# Nanobody substitutions against the phosphocarrier protein HPr

Target, bacterial HPr: MEREIKEDKMLEFQYVIKDETGLHARPAGMLAKLVKDADCAVTITKGDKSIDAGKLIAVMGLGIHKGDEITVSADDEEVLVRLKEFFETYL

Starting nanobody, numbered sequentially: QVQLVESGGGLVQAGGSLRLSCAASGAINSLQVYTWFRQAPGKEREFVAAVQVEDGLITYLPSVKGRFTISRDNAKNTVYLQMSSLKPEDTAVYYCGGPKNDDSTFDDDDFYWGQGTQVTVSS

Predicted starting complex, target first:
Amino acid sequence: MEREIKEDKMLEFQYVIKDETGLHARPAGMLAKLVKDADCAVTITKGDKSIDAGKLIAVMGLGIHKGDEITVSADDEEVLVRLKEFFETYL
Amino acid sequence: QVQLVESGGGLVQAGGSLRLSCAASGAINSLQVYTWFRQAPGKEREFVAAVQVEDGLITYLPSVKGRFTISRDNAKNTVYLQMSSLKPEDTAVYYCGGPKNDDSTFDDDDFYWGQGTQVTVSS
């Protein structure tokens, strides 16, 4: 019997926000739509706080500014690639 | 379709308190979230607080958490922002808003917005 350790397989990347305005309303809305369209659980973590990236208001409530480091986690590698491209393009 | 009218702004000394109100009317059943945003001169509109209609989930900008309280009076279709321990950096026009639909875009065209109410915090 194969032993699988139950770890949440959280594919993830860290990103330092470069946009002067941070993760403000426009990119937050684009992100939430991207996540909802992917139909995949996506989490953003800043410090000790983690939120569902498909919940627009939760994303806004993180108060992400230029220079903040966040961790983006998903359980689908292709979704993470698209997310990384999104952050690199807009943030 | 939905009208949002803010009130309660004014001039207050640092450390003081104000309570903002947002009266909603019209097709308000389409509102799933009530939000407060603020805009200081020369800056982008900044999220402050929100309350979701369905489950009452409340979210705050970290810099106001513990100082501001959002609440809702369903009978009056009114949302409040109780602000305490005010600081000069809280000076802004405060807007009540809500997304027009669940397509998660924060564009001005995708939100209902009120006219705004000025809050000025003197040092």

Every structure and every gain or loss in binding described here was a computational estimate, not a measurement.

## Step 1: A50I, D102T

The binder's A50, in CDR2, rested against target I57, while D102, in CDR3, grazed target K36. The pair probably left the binder holding HPr less tightly, according to the prediction. The variant could not be placed reliably, perhaps because isoleucine crowded I57.

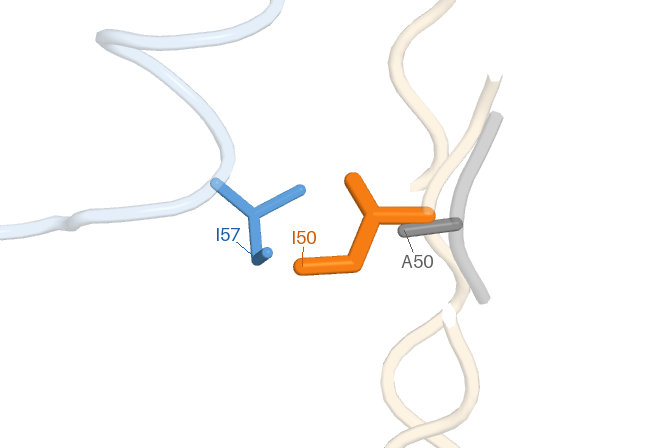
A50I beside target I57, with the old side chain gray, the new one orange and the target blue. Only one of the repeated predictions is pictured each time, with dashes for its possible hydrogen bonds; the text follows the consensus of the predictions, so the two can differ.

## Step 2: A50P, D102E, S104W, F106L

Besides revisiting A50 and D102, this step replaced CDR3 residues S104, which brushed target L56, and F106, which lay against target A25, L56 and M60. The main finding was a weaker predicted interaction. No dependable arrangement emerged; proline may have strained the strand, or leucine covered less hydrophobic surface.

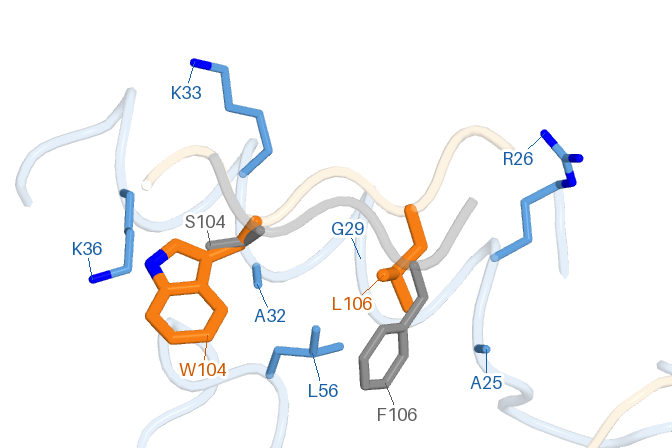
S104W and F106L near target A25, K33 and L56.

## Step 3: T35W, T59I, T105N, F106K

The binder's T35 (CDR1) skimmed target I57, T59 (CDR2) leaned on it, T105 grazed target G29, and F106 covered its hydrophobic patch. This variant came out as a poorer predicted binder. Its placement was uncertain, and lysine's charge plausibly suited that patch badly.

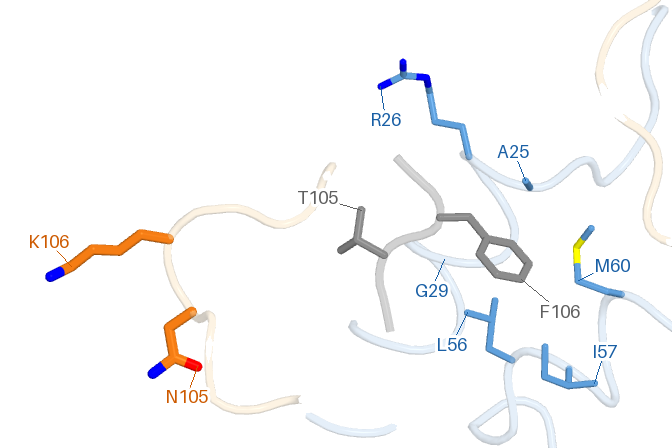
F106K and T105N near target A25, G29, L56 and M60.

## Step 4: T59S, D107T

The binder's T59 touched target I57, and D107, in CDR3, formed a salt bridge with target R26. The variant was predicted to bind worse, and the starting design remained the parent sequence. Its position was unresolved, possibly because it surrendered both a methyl group and a charge pair.

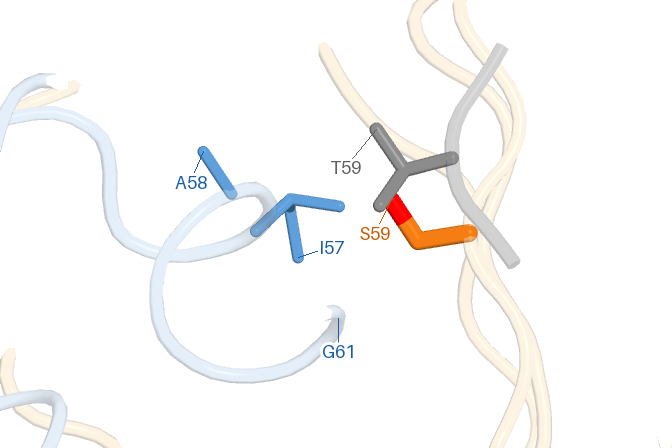
T59S beside target I57, A58 and G61.

## Step 5: D107Y, D110H

The binder's D107 paired with target R26, whereas D110, also in CDR3, had no lasting contact. With these substitutions, the complex was expected to form more readily, and the variant became the parent sequence. Y107 lay against target A25 and R26, while H110 made no stable contact. An aromatic ring can cover both alanine and the long arginine side chain, which may have outweighed the lost charge, although neither substitution was tested alone.

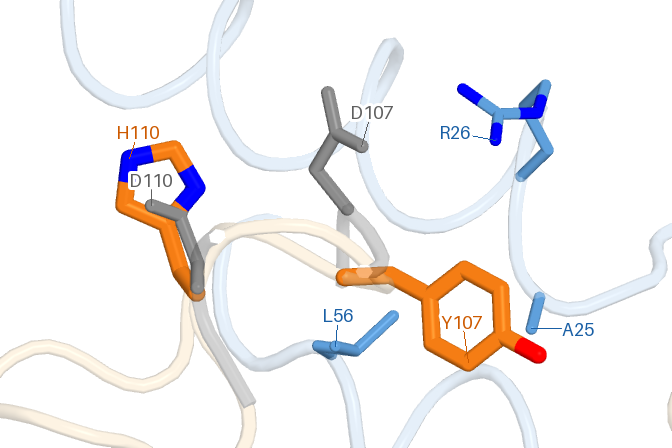
D107Y and D110H with target A25, R26 and L56.

## Step 6: T35L, T59W, S104K, F106Q

In the parent sequence, T35 and T59 flanked target I57, S104 brushed target L56, and F106 now rested on target K33. The model estimated that these substitutions greatly diminished binding. It found no credible complex, perhaps because two enlarged side chains competed for room around I57.

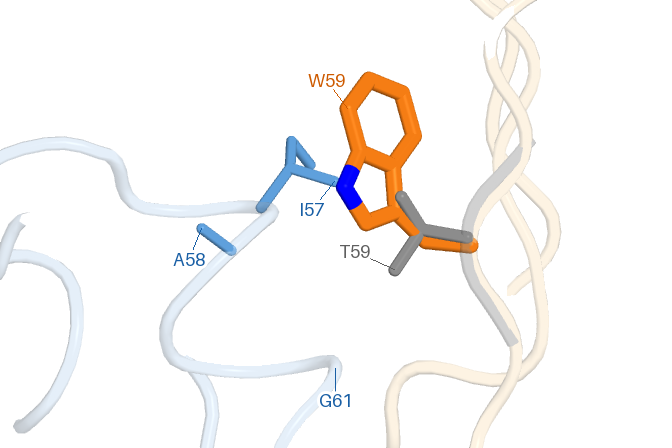
T59W beside target I57, A58 and G61.

## Step 7: D103R, T105D, Y107R, F111G

Within CDR3, D103 grazed target K36, T105 met target A32 and K36, Y107 covered target A25 and R26, and F111 skimmed target L56. The modelled binder probably held on far less tightly. Its orientation was undetermined; two rings were gone, and the new arginines may have been repelled by this basic face.

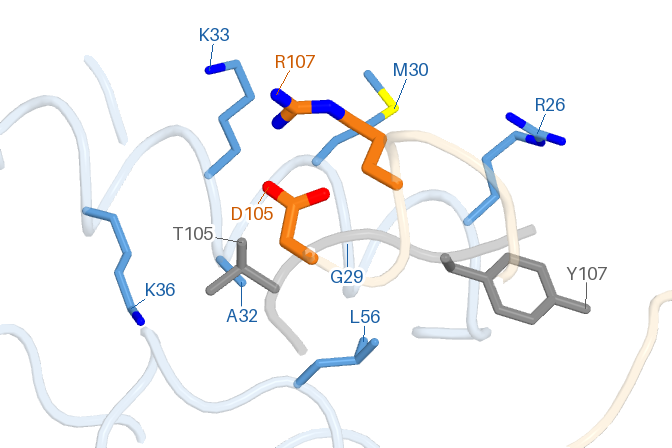
T105D and Y107R near target R26, A32, K33 and K36.

## Step 8: T35K, D108Y

The binder's T35 lightly touched target I57, and D108, in CDR3, supplied a salt bridge to target R26 in this parent sequence. The key result was a much weaker computed interaction. No trustworthy fit was found. Burying lysine beside I57 and removing R26's acidic partner were both plausible costs.

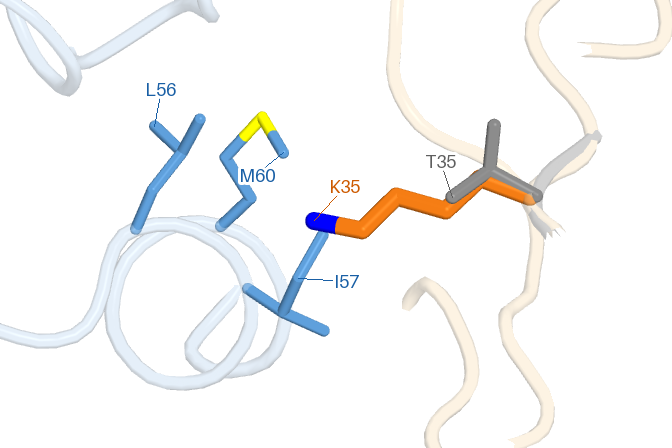
T35K near target L56, I57 and M60.

## Step 9: V33A, L57T, D103N, T105V

The binder's V33 (CDR1) and L57 (CDR2) had no persistent contacts, D103 brushed target K36, and T105 met target A32 and K36. This combination turned out to bind better in the prediction and became the parent sequence. Binder A33 just reached target I57, V105 settled against target K33, and binder T57 and N103 had no regular partners. Valine may have suited the hydrocarbon stem of lysine, but the four effects could not be separated.

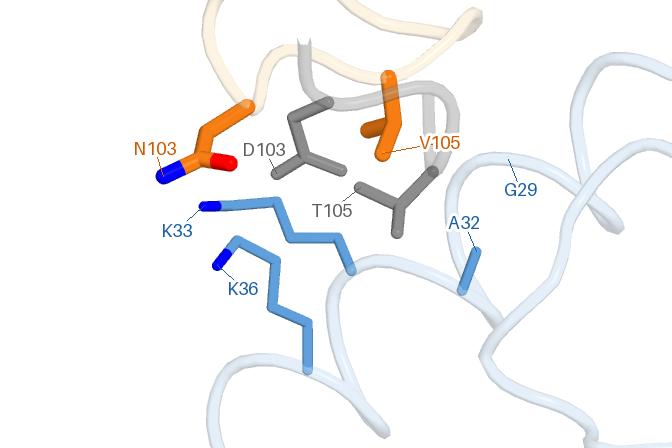
T105V and D103N near target A32, K33 and K36.

## Step 10: T57I, V105I, F106D, Y107P

The binder's T57 was free of lasting contacts, V105 lay on target K33, F106 only grazed target G29, and Y107 leaned on target R26. The variant was computed to bind worse. Positions 57, 105 and 106 held no stable contacts, P107 merely brushed target R26 and M30, and framework P62 left target L62. New contacts from binder A33, P99 and H110 to target I57, L56 and G29, respectively, apparently did not compensate.

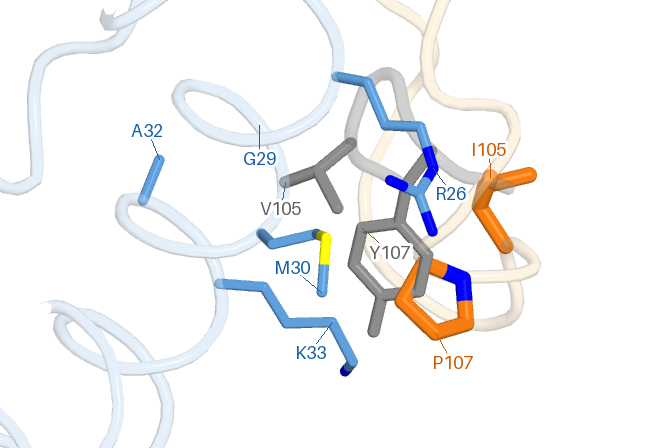
Y107P and V105I near target R26, M30 and K33.

## Step 11: N29S, F106R

The binder's N29, in CDR1, had no regular partner, and F106 skimmed target G29. After these substitutions, the complex was predicted to form less readily. Neither new residue engaged the target. The contacts explained little, though phenylalanine may have supported the loop's shape.

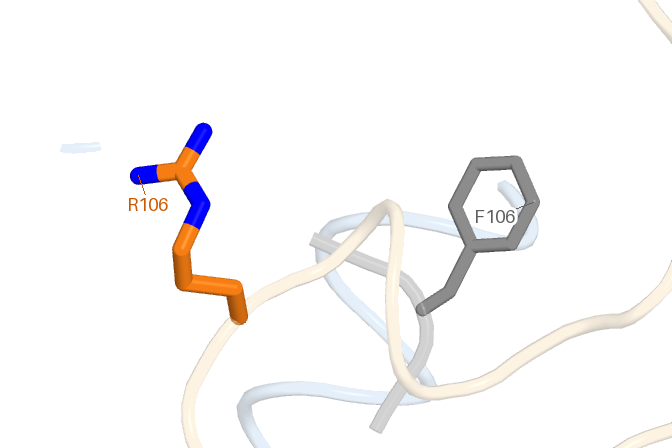
F106R on the binder, with no target residue near enough to draw.

## Step 12: T35F, Q52F, N103E, Y107M

The binder's T35 and Q52 (CDR2) both grazed target I57, N103 had no lasting contact, and Y107 rested on target R26. The model estimated a steep drop in binding. The variant lacked a reliable placement, possibly because two added rings overfilled the space around I57.

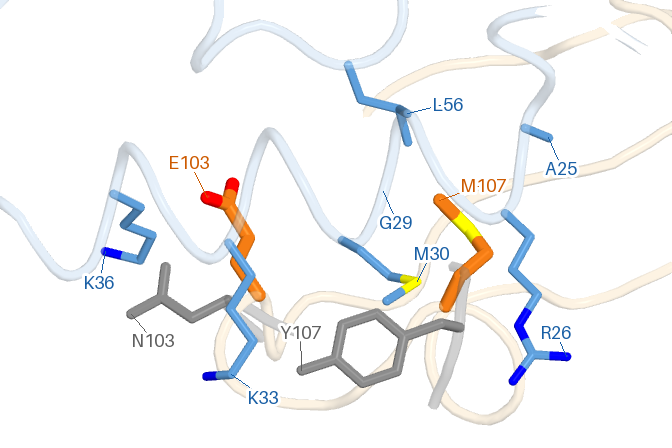
Y107M and N103E near target R26, K33 and K36.

## Step 13: T35G, A50G, F106Y, Y107G

The binder's T35 brushed target I57, A50 sat against it, F106 skimmed target G29, and Y107 covered target R26. These substitutions probably loosened binding, going by the calculation.

The binder shifted: G35 lost contact, G50 only grazed target I57, Y106 met target M30, and G107 made a backbone hydrogen bond to target R26. Binder A33 settled on target I57, while Q52 met target K55 and hydrogen-bonded to the I57 backbone. However, binder P62 and V105 released target L62 and K33. The glycines may have removed too much supporting surface.

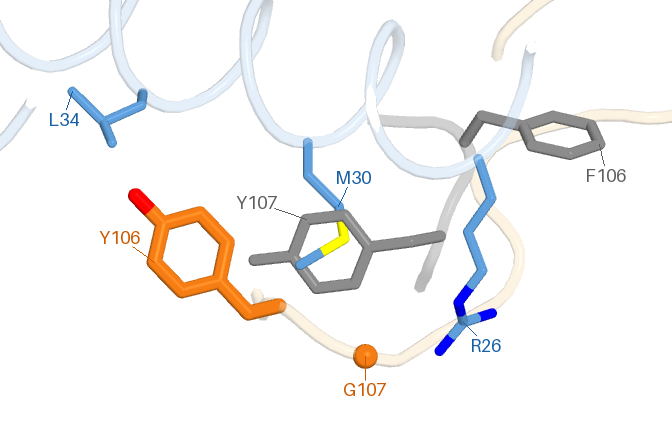
Y107G and F106Y near target R26, M30 and L34.

## Step 14: T59P, F106G, Y107R, F111W

The binder's T59, Y107 and F111 lay against target I57, R26 and L56, respectively, and F106 grazed target G29. The central result was a sharply weakened predicted interaction. No convincing complex formed in the model; proline could have distorted the strand, and arginine again faced R26's like charge.

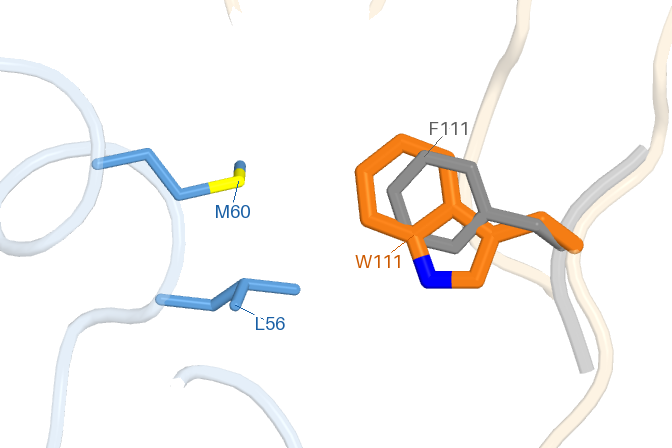
F111W beside target L56 and M60.

## Step 15: N103D, V105I, Y107F, F111L

The binder's N103 had no stable partner, while V105, Y107 and F111 met target K33, R26 and L56, respectively. This variant emerged as a weaker predicted binder. D103 stayed unengaged, I105 touched target A32 and K36, F107 rested on target A25 rather than R26, and L111 lost contact. Even conservative substitutions apparently gave up useful reach toward R26 and L56.

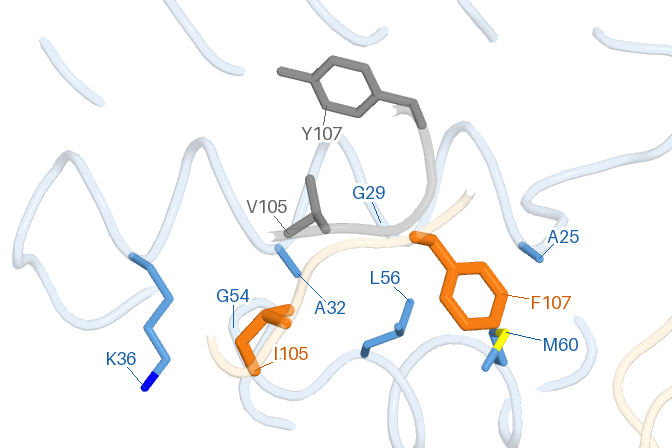
V105I and Y107F near target A25, A32 and K36.

## Step 16: A50T, V105T, Y107D, F111G

The binder's A50, V105, Y107 and F111 touched target I57, K33, R26 and L56, respectively. The variant was expected to bind much worse. It could not be positioned with any certainty, plausibly because several nonpolar contacts were disturbed at once.

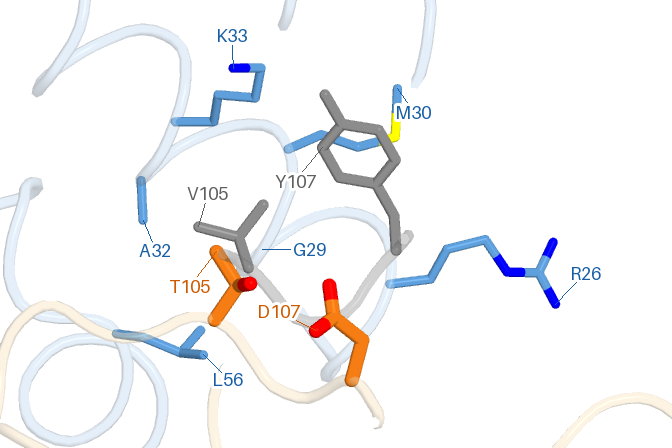
V105T and Y107D near target R26, M30 and K33.

## Step 17: S30K, Q32E, P99A, D108E

None of the binder's S30 and Q32 (CDR1) or P99 and D108 (CDR3) held a lasting contact in the parent sequence. With these substitutions, the complex was predicted to form far more readily, and the variant became the parent sequence.

E108 formed a salt bridge with target R26, as did framework E44, which left target T21. Binder A99 grazed target I57, V105 gained target M30, and framework F37 lost target A25; binder K30 and E32 stayed unengaged. Glutamate's extra methylene may have helped it reach R26, and removing proline may have let CDR3 adjust, but neither was isolated.

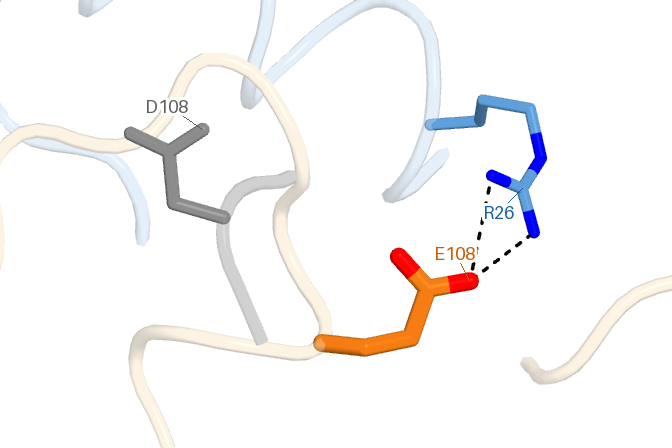
D108E beside target R26.

## Step 18: Y107P, F111D

The binder's Y107 covered target A25 and R26, and F111 lay against target L56. The model estimated that this pair severely diminished binding. No dependable arrangement remained, probably reflecting the loss of both rings and a charge placed beside leucine.

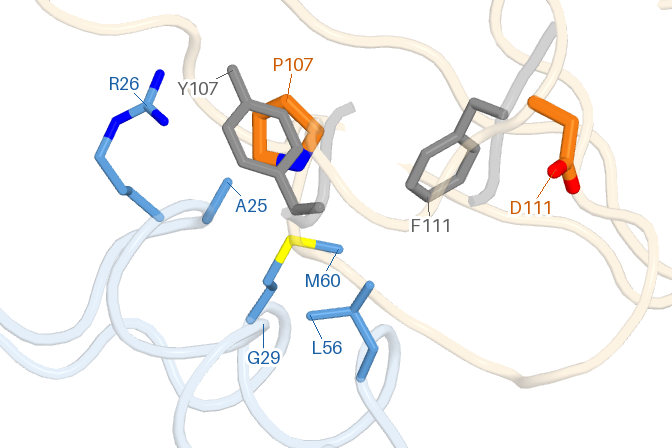
Y107P and F111D near target A25, R26 and L56.

## The resulting design and what HPr favored

The best design came from step 17, with a confidently modelled interface and far better predicted binding than the start. It carried S30K, Q32E, V33A, L57T, P99A, D103N, T105V, D107Y, D108E and D110H.

Final sequence: QVQLVESGGGLVQAGGSLRLSCAASGAINKLEAYTWFRQAPGKEREFVAAVQVEDGTITYLPSVKGRFTISRDNAKNTVYLQMSSLKPEDTAVYYCGGAKNDNSVFYEDHFYWGQGTQVTVSS

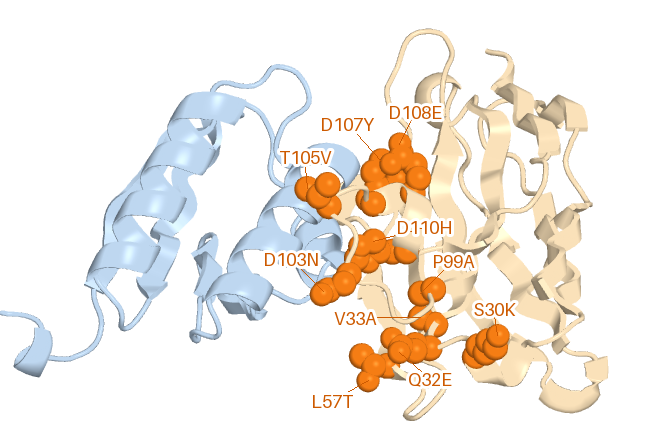
The whole final complex, with the target pale blue, the binder pale orange and side chains that differ from the start as orange spheres.

The predictions favored nonpolar cover for the target's helical L56, I57, M60 and G61. The binder's framework F37 met M60, and F47 covered I57, M60 and G61. Small A50 and T59 fitted against I57, H110 and F111 lay on L56, and framework P62 reached target L62 and G63.

On the target's basic side, the predictions favored acids together with a ring. Binder E44 and E108 paired with R26, E44 also touched H24, and Y107 covered A25 and R26. Compact V105 rested on target M30 and K33, while N103 made a backbone hydrogen bond with K33.

Because substitutions always came in groups, individual preferences remained inferences. Still, every variant that altered binder T35, A50, T59, F106 or F111 fared worse, as did every one replacing Y107. The predictions favored keeping those residues and avoiding added bulk around target I57, positive charge facing R26, and charged or undersized side chains against L56.